# Fitting a minibinder to the glycine cleavage system transcriptional activator

A surface that mixes charged side chains, exposed backbone and small nonpolar patches poses a difficult chemical problem. A binder must displace water from it while offering a new partner to each polar group it covers. The site considered here, on the glycine cleavage system transcriptional activator of Gammaproteobacteria, is such a surface, built mostly from loops and a short stretch of helix.

Target sequence: MLPPLRALVAFEAVARLGSIGAAARELCVTQAAVSQQLKSLETFFDTTLFERSSKGVRLTSAAQQYQPIVSGSLAHLKLQTQILFGEKETDVLSLRVNHTFCHNWLLPRLASFYQKYPFIRLDIQLVDWPSTTPCQNVDIELTNGKVESEDTHFERLFQEHWQLVCSPEFKERYQEQLDAHDFASLPTVQVKGYRENWLQWLSHNQFEMSLPQVQLEISNSLHALEAVKQGVGVLLVRSLAVTELLKKGEVVLASDAFMPAESAHYLITKHSRSAKVNFFCDWLYHQIESAEPE

Starting binder, 75 residues with three helices: SKWNMPNQDAENEFYALVKVYLELKEEYDKTGKNKKRAEKAERLLKRFLEKQGYTPDFTVEELKEALEELRKYIY

Backbone model:
Amino acid sequence: MLPPLRALVAFEAVARLGSIGAAARELCVTQAAVSQQLKSLETFFDTTLFERSSKGVRLTSAAQQYQPIVSGSLAHLKLQTQILFGEKETDVLSLRVNHTFCHNWLLPRLASFYQKYPFIRLDIQLVDWPSTTPCQNVDIELTNGKVESEDTHFERLFQEHWQLVCSPEFKERYQEQLDAHDFASLPTVQVKGYRENWLQWLSHNQFEMSLPQVQLEISNSLHALEAVKQGVGVLLVRSLAVTELLKKGEVVLASDAFMPAESAHYLITKHSRSAKVNFFCDWLYHQIESAEPE
Amino acid sequence: SKWNMPNQDAENEFYALVKVYLELKEEYDKTGKNKKRAEKAERLLKRFLEKQGYTPDFTVEELKEALEELRKYIY
Repeated sequence: MLPPLRALVAFEAVARLGSIGAAARELCVTQAAVSQQLKSLETFFDTTLFERSSKGVRLTSAAQQYQPIVSGSLAHLKLQTQILFGEKETDVLSLRVNHTFCHNWLLPRLASFYQKYPFIRLDIQLVDWPSTTPCQNVDIELTNGKVESEDTHFERLFQEHWQLVCSPEFKERYQEQLDAHDFASLPTVQVKGYRENWLQWLSHNQFEMSLPQVQLEISNSLHALEAVKQGVGVLLVRSLAVTELLKKGEVVLASDAFMPAESAHYLITKHSRSAKVNFFCDWLYHQIESAEPE
Repeated sequence: SKWNMPNQDAENEFYALVKVYLELKEEYDKTGKNKKRAEKAERLLKRFLEKQGYTPDFTVEELKEALEELRKYIY
């Protein structure tokens, strides 16, 4: 037999907010009404759930164990209600996303997010580099580096490495130089801004440390890869940026050699995640698992 | 540090040159192998420093200190 739903709602609000007054304001009722609901719940269970303190209310051990169950169940009901019966009111989720990751990985998958969560509107800010103040004015960051802060959680999503890529036609034309590891004679496209570059890649793979000539220097990987597809040159690039292009055959590996990257691609959020953040992160994890390993 | 680069591109190039040189120098000091690669890395670093307006002298300890400072902001 379940306790009254109104009492569970009051319990959840008081437990989360730590105050009967705050819960009453959120629920748009009097403090006396909230107190009555809590007493009703304690009578139903024949046990205490809250103790008053100088700073508000404190949960008993039983209430601490019950809180995540009640909170999760109410959140699930709210989600399903919004999916099945929701009106046009949207919840805005703000993202800061690496430009290349957004174009090559996120946007191709995004339709399935909206199929699951049509009540969320995404607001995406594109960046080339991580913020020095992560999650300031956005809910989520998806970037290729991190700046640690006590207020944020950093999670590595992908191990990455540096790969050498070119168009299929470029590879055919320069096959002899590529097979000989004669990179210095090749025209290159380079992305500005990375600390890891050709010298480290050549050294790591024990190749001759003669740097190739730069044909084109450009400020992000997305536009660099477009030039590569057009045959402008060979490009040393982070693995996540090219996964889909390699699968489609729009670019090819110019070498079997690779170098592990010092940084990774990160999911960055505040430690306390709202429901909309959790919905996006759950969808994101599912997409990563479905994409096969790489 | 002993060296101040004028912009991010120069700082990134300095980072790469120092890292490669220190790795090859350490390997040579331990094993006696790859002397020519370590010498080439040293020449590349010295040429870079000269282009930036510095004398091409340094110690391993100075380079390690510079590298550690730059690693605080890896992207």

All structures and binding effects described here are computed, and none has been measured. Each mutant is made from the best design so far, called the reference, and compared with it. Residues numbered up to 75 belong to the binder, and those with higher numbers belong to the target.

## The binder's tail and the helical face

The mutation I74→L, in the binder's C-terminal tail, scores about level with the starting design. Both side chains rest against target E262 and S263, and the mutant adds a backbone hydrogen bond to target K146. The extra bond brings no clear predicted benefit, and isoleucine stays.

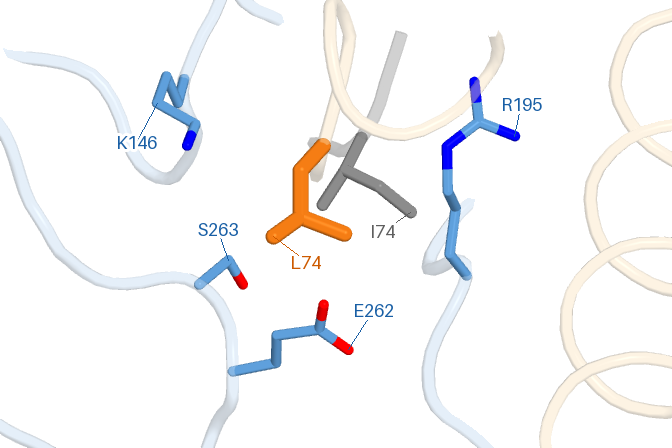
I74→L beside target K146, R195, E262 and S263, with the old side chain gray, the new one orange and target residues blue. Throughout, dashed lines are the polar contacts of just the one model drawn; some don't hold up in repeat predictions, and the text doesn't count them.

In helix 1, K19→E gives a predicted loss. The lysine forms a salt bridge with target E262. Glutamate finds a hydrogen bond to target Q200, but it also places a negative charge near E262, and trading attraction for repulsion probably costs more than the new bond returns.

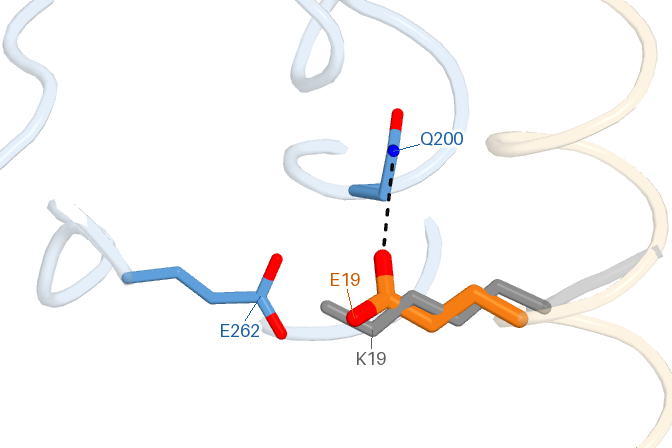
K19→E with target Q200 and E262.

The double mutant A16→I and K40→N scores far below the reference, with no reliable bound arrangement predicted. In the reference, A16 sits against target Q200, while K40 in helix 2 pairs with target E208, lies along M209 and hydrogen bonds to its backbone. Branched isoleucine may crowd the first site, and short, neutral asparagine cannot supply the salt bridge at the second. Either mutation could be responsible.

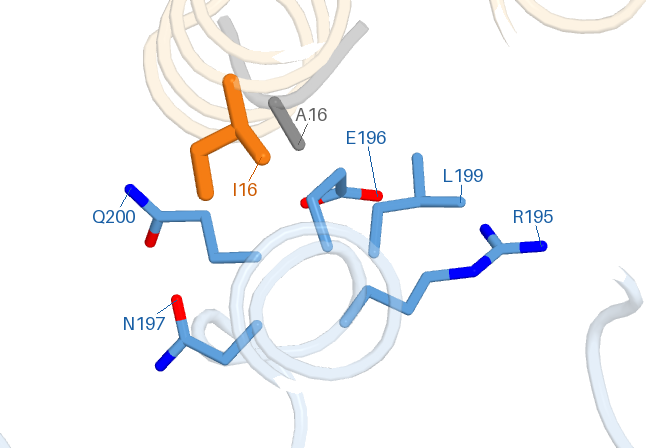
A16→I among target R195, E196, N197, L199 and Q200.

At the tip of the tail, Y75→P brings a predicted gain and becomes the reference. Tyrosine lies against target W129 and P130, whereas proline meets W129 and R195. Its neighbours benefit too: binder Y73 now contacts P130 and hydrogen bonds to its backbone, and binder K72 forms a backbone hydrogen bond with target E148. The compact ring of proline restricts the chain and may help seat the whole tail.

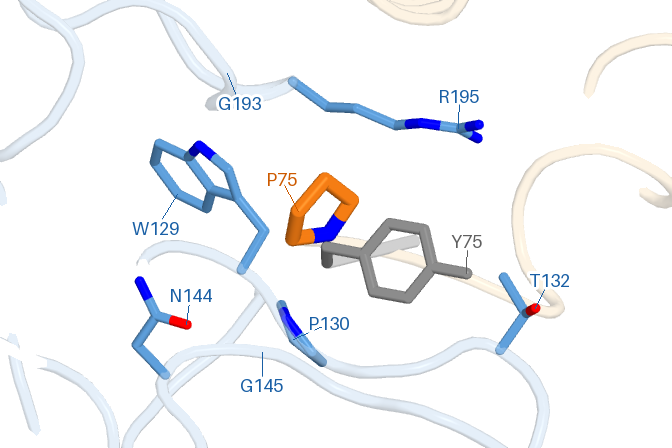
Y75→P with target W129, P130, T132, N144, G145, G193 and R195.

Combining R37→L with A41→Y in helix 2 produces a large predicted loss, and the binder can no longer be placed with confidence. R37 donates hydrogen bonds to the backbone of target S203 and F207 and leans on Q206 and M209, while A41 only grazes M209. A leucine side chain cannot make those bonds, and tyrosine may be too bulky for its position, but this mutant does not separate the two effects.

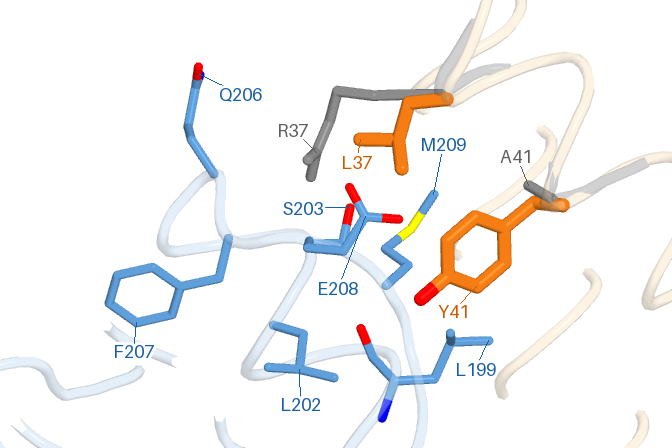
R37→L and A41→Y, overlaid on the reference pose, near target S203, Q206, F207 and M209.

The P75→M mutant scores below the reference. Methionine touches target P130 in place of W129 and R195. Binder Y73 loses its hold on P130, and the backbone bond between binder K72 and target E148 disappears. These are the contacts that arrived with proline, which suggests that both methionine and tyrosine at position 75 compete with Y73 for the same patch.

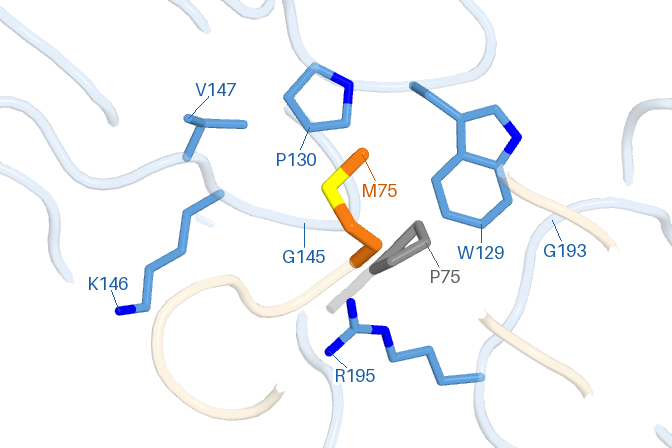
P75→M with target W129, P130, K146, V147 and R195.

Together, Y15→R and L24→S in helix 1 score far below the reference and leave the binding geometry uncertain. Y15 normally lies against target R195 and hydrogen bonds to E262, and L24 covers target M209. Arginine would bring a positive charge up to R195, while serine would remove much of a nonpolar contact. Both are plausible causes.

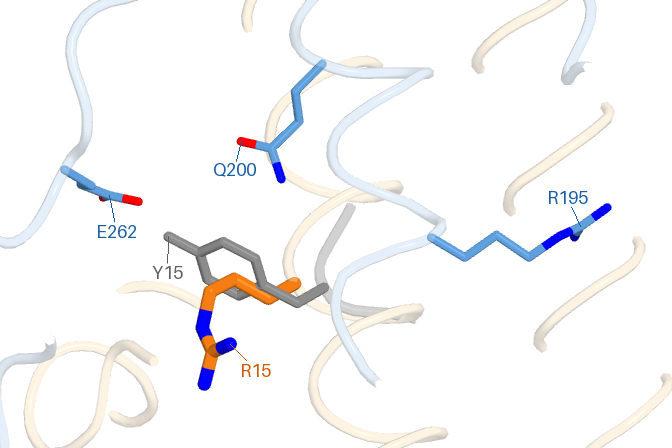
Y15→R with target R195, Q200 and E262.

Made again with P75 in place, I74→L yields a predicted gain and is carried forward. Here isoleucine already has the backbone bond to target K146 and the contacts with E262 and S263. Leucine keeps these, adds packing against K146 and R195, and forms a hydrogen bond from its backbone to S263. Binder R71 and K72 also settle against target E262 and E148, respectively. The same mutation makes little difference beside Y75, so leucine's shape apparently pays off once proline has positioned the tail.

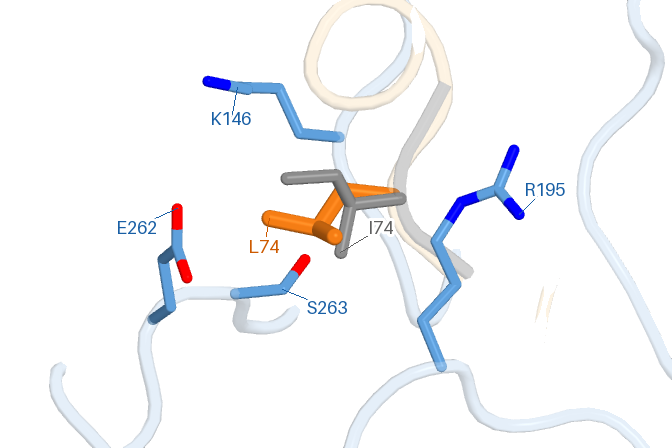
I74→L with target K146, R195, E262 and S263.

## Around target R195 and the neighbouring helix

Pairing Y15→F with R71→Y leads to a predicted loss. Phenylalanine preserves the contact with target R195 but lacks the hydroxyl that bonds to E262. In helix 3, tyrosine still touches E262 but replaces the salt bridge of R71 with a hydrogen bond. A salt bridge from binder K19 to target E196 and a contact from binder Y73 to target T132 also vanish. Poorer pairing with E262 is a likely cause, though neither mutation can be singled out.

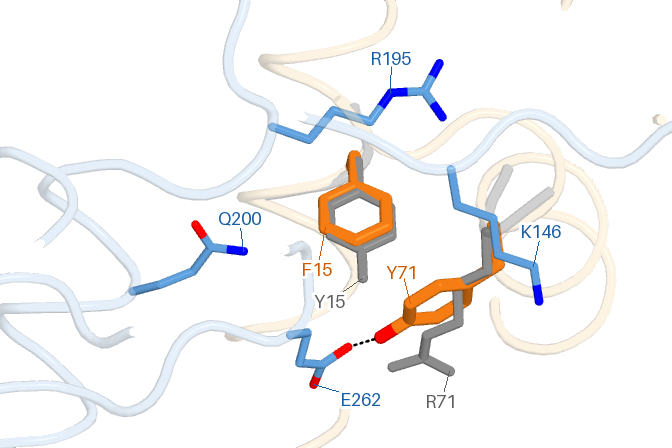
R71→Y and Y15→F with target K146, R195, Q200 and E262.

With V20→D, the predicted loss is large, and no dependable model of the complex emerges. Valine nestles against L199, Q200 and S203 on the target helix. Aspartate is similar in size, but it would probably have to shed water there without a positive partner to compensate.

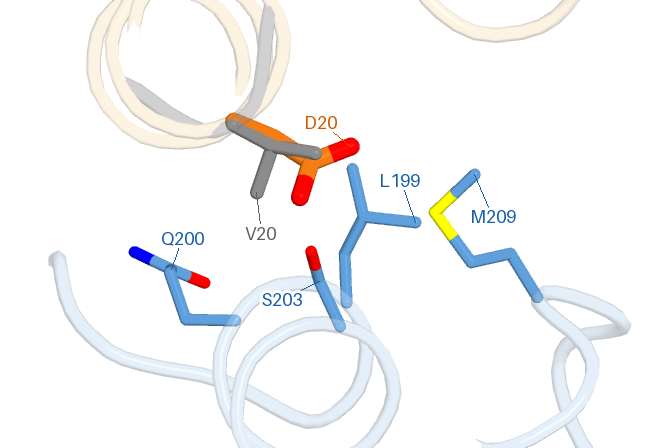
V20→D, overlaid on the reference pose, with target L199, Q200, S203 and M209.

The tail mutant Y73→D scores far below the reference. Tyrosine spans target P130, T132 and V147, hydrogen bonds to the P130 backbone, and uses its own backbone to bond to R195. Aspartate merely brushes K146. The backbone bonds from binder K72 to target E148 and from binder L74 to target K146 are lost as well, and a new bond from binder K40 to target S210 does not make up the difference. The aromatic side chain seems to anchor its neighbours.

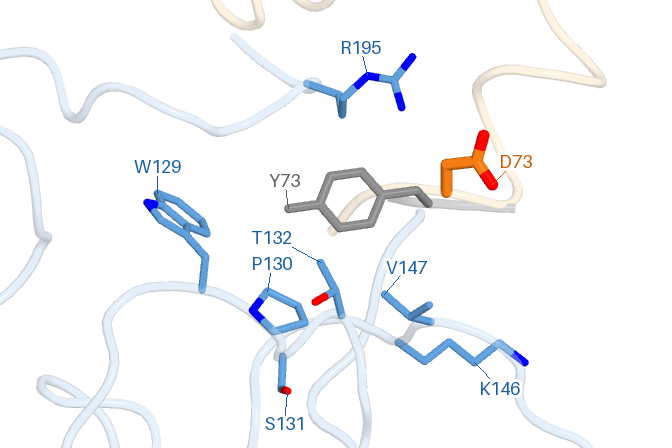
Y73→D with target P130, T132, K146, V147 and R195.

A mutant carrying A16→S and L44→M scores above the reference, and both mutations are kept. In the outgoing reference, A16 only skims target R195, N197, L199 and Q200, and L44 scarcely reaches L199. Serine hydrogen bonds to N197 and fits against Q200, flexible methionine makes fuller contact with L199, and binder D9 gains packing against target K192. Each mutation appears to fill a small gap, but their separate contributions are unknown.

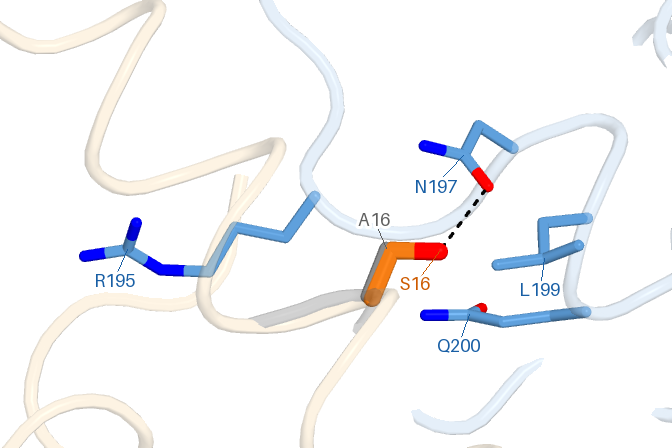
A16→S with target R195, N197, L199 and Q200.

## Charges and exposed backbone in the target's loops

The charge reversal R37→E causes a large predicted loss, with no convincing placement of the binder. Arginine donates hydrogen bonds to the backbone of target S203 and F207 and contacts Q206 and M209. Glutamate, like the leucine tried earlier, has no side-chain donor to offer those carbonyl oxygens. Because this mutation stands alone, it shows that position 37 matters to the prediction in its own right.

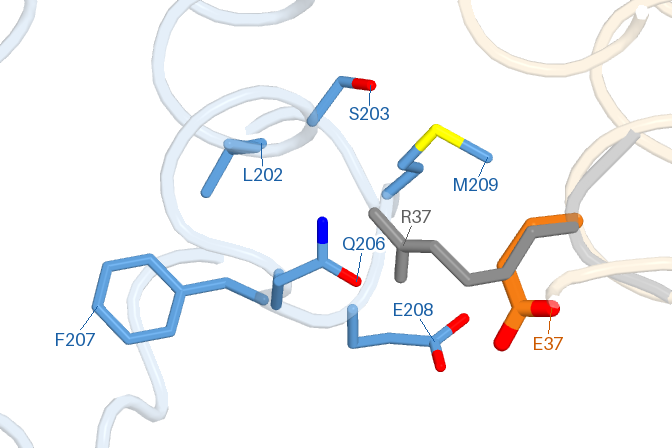
R37→E, overlaid on the reference pose, near target S203, Q206, F207, E208 and M209.

When K19→E is combined with L74→K, the mutant scores far below the reference. E19 again exchanges the salt bridge with target E262 for a like-charge approach and a bond to Q200. K74 gives up leucine's contacts with target K146, E262 and S263 and retains only a glancing touch on R195. Packing by binder D9 and L70 and the backbone bond from binder R71 to K146 also go. The smaller loss with K19→E alone suggests that K74 adds harm, although the references differ.

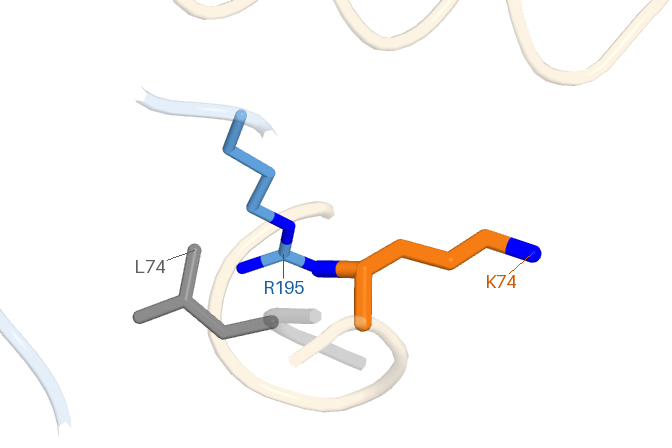
L74→K beside target R195, with the old binder overlaid on the new pose.

N12→Q lengthens a helix 1 side chain by one methylene group and incurs a large predicted loss. Asparagine hydrogen bonds to target R195 and the G193 backbone while resting against Y194 and R195. Glutamine bonds to the backbones of G193 and Y194 but lets go of R195, which also loses its salt bridge with binder E11 and its contact with binder L70. Binder D9 loses packing on target K192 and approaches the like charge of E217. New contacts from binder Y15 and S16 do not compensate, so the longer amide probably shifts a closely fitted polar network.

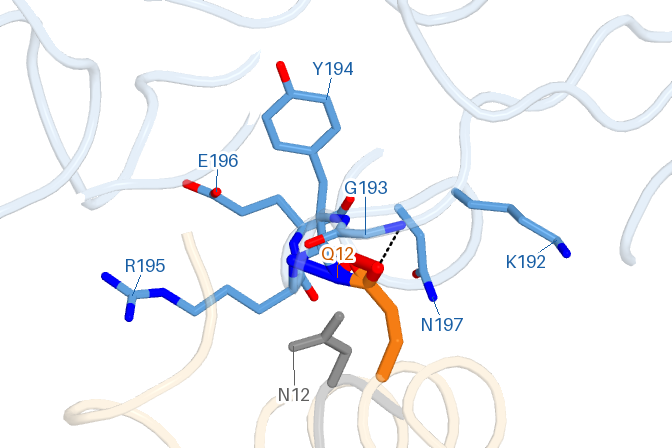
N12→Q with target K192, G193, Y194, R195, E196 and N197.

## The interface as a whole

The best design carries A16→S, L44→M, I74→L and Y75→P. It scores far above the starting binder, and its interface is predicted with confidence.

Final sequence: SKWNMPNQDAENEFYSLVKVYLELKEEYDKTGKNKKRAEKAERMLKRFLEKQGYTPDFTVEELKEALEELRKYLP

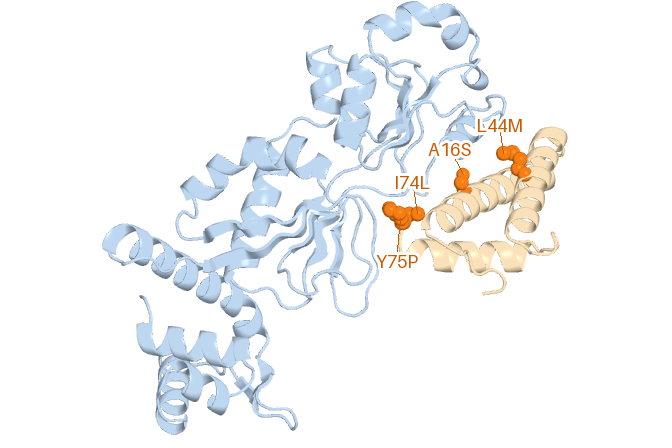
The final complex, with the target pale blue, the binder pale orange and side chains that differ from the start shown as orange spheres.

Along helix 1, the predictions favor closely matched polar partners: acidic D9 and E11 for target K192 and R195, a short amide at position 12, and tyrosine at 15 to reach both R195 and E262. Target E262 is best served by positive neighbours, here K19 and R71. Against the target helix and M209, the favored design places nonpolar L17, V20, L24 and M44 beside a small hydroxyl at 16, with S16 and M44 supported only as a pair. Long, basic side chains at 37 and 40 reach exposed target backbone, and K40 also pairs with E208.

In the tail, the predictions favor tyrosine at 73, leucine at 74 and proline at 75, a combination that lays the binder's backbone against target K146 and E148. They disfavor acidic residues at 19, 20, 37 and 73, a longer amide at 12, large side chains at 75 and probably lysine at 74. On this surface, a new hydrogen bond is unlikely to improve predicted binding if it disturbs the contacts around it.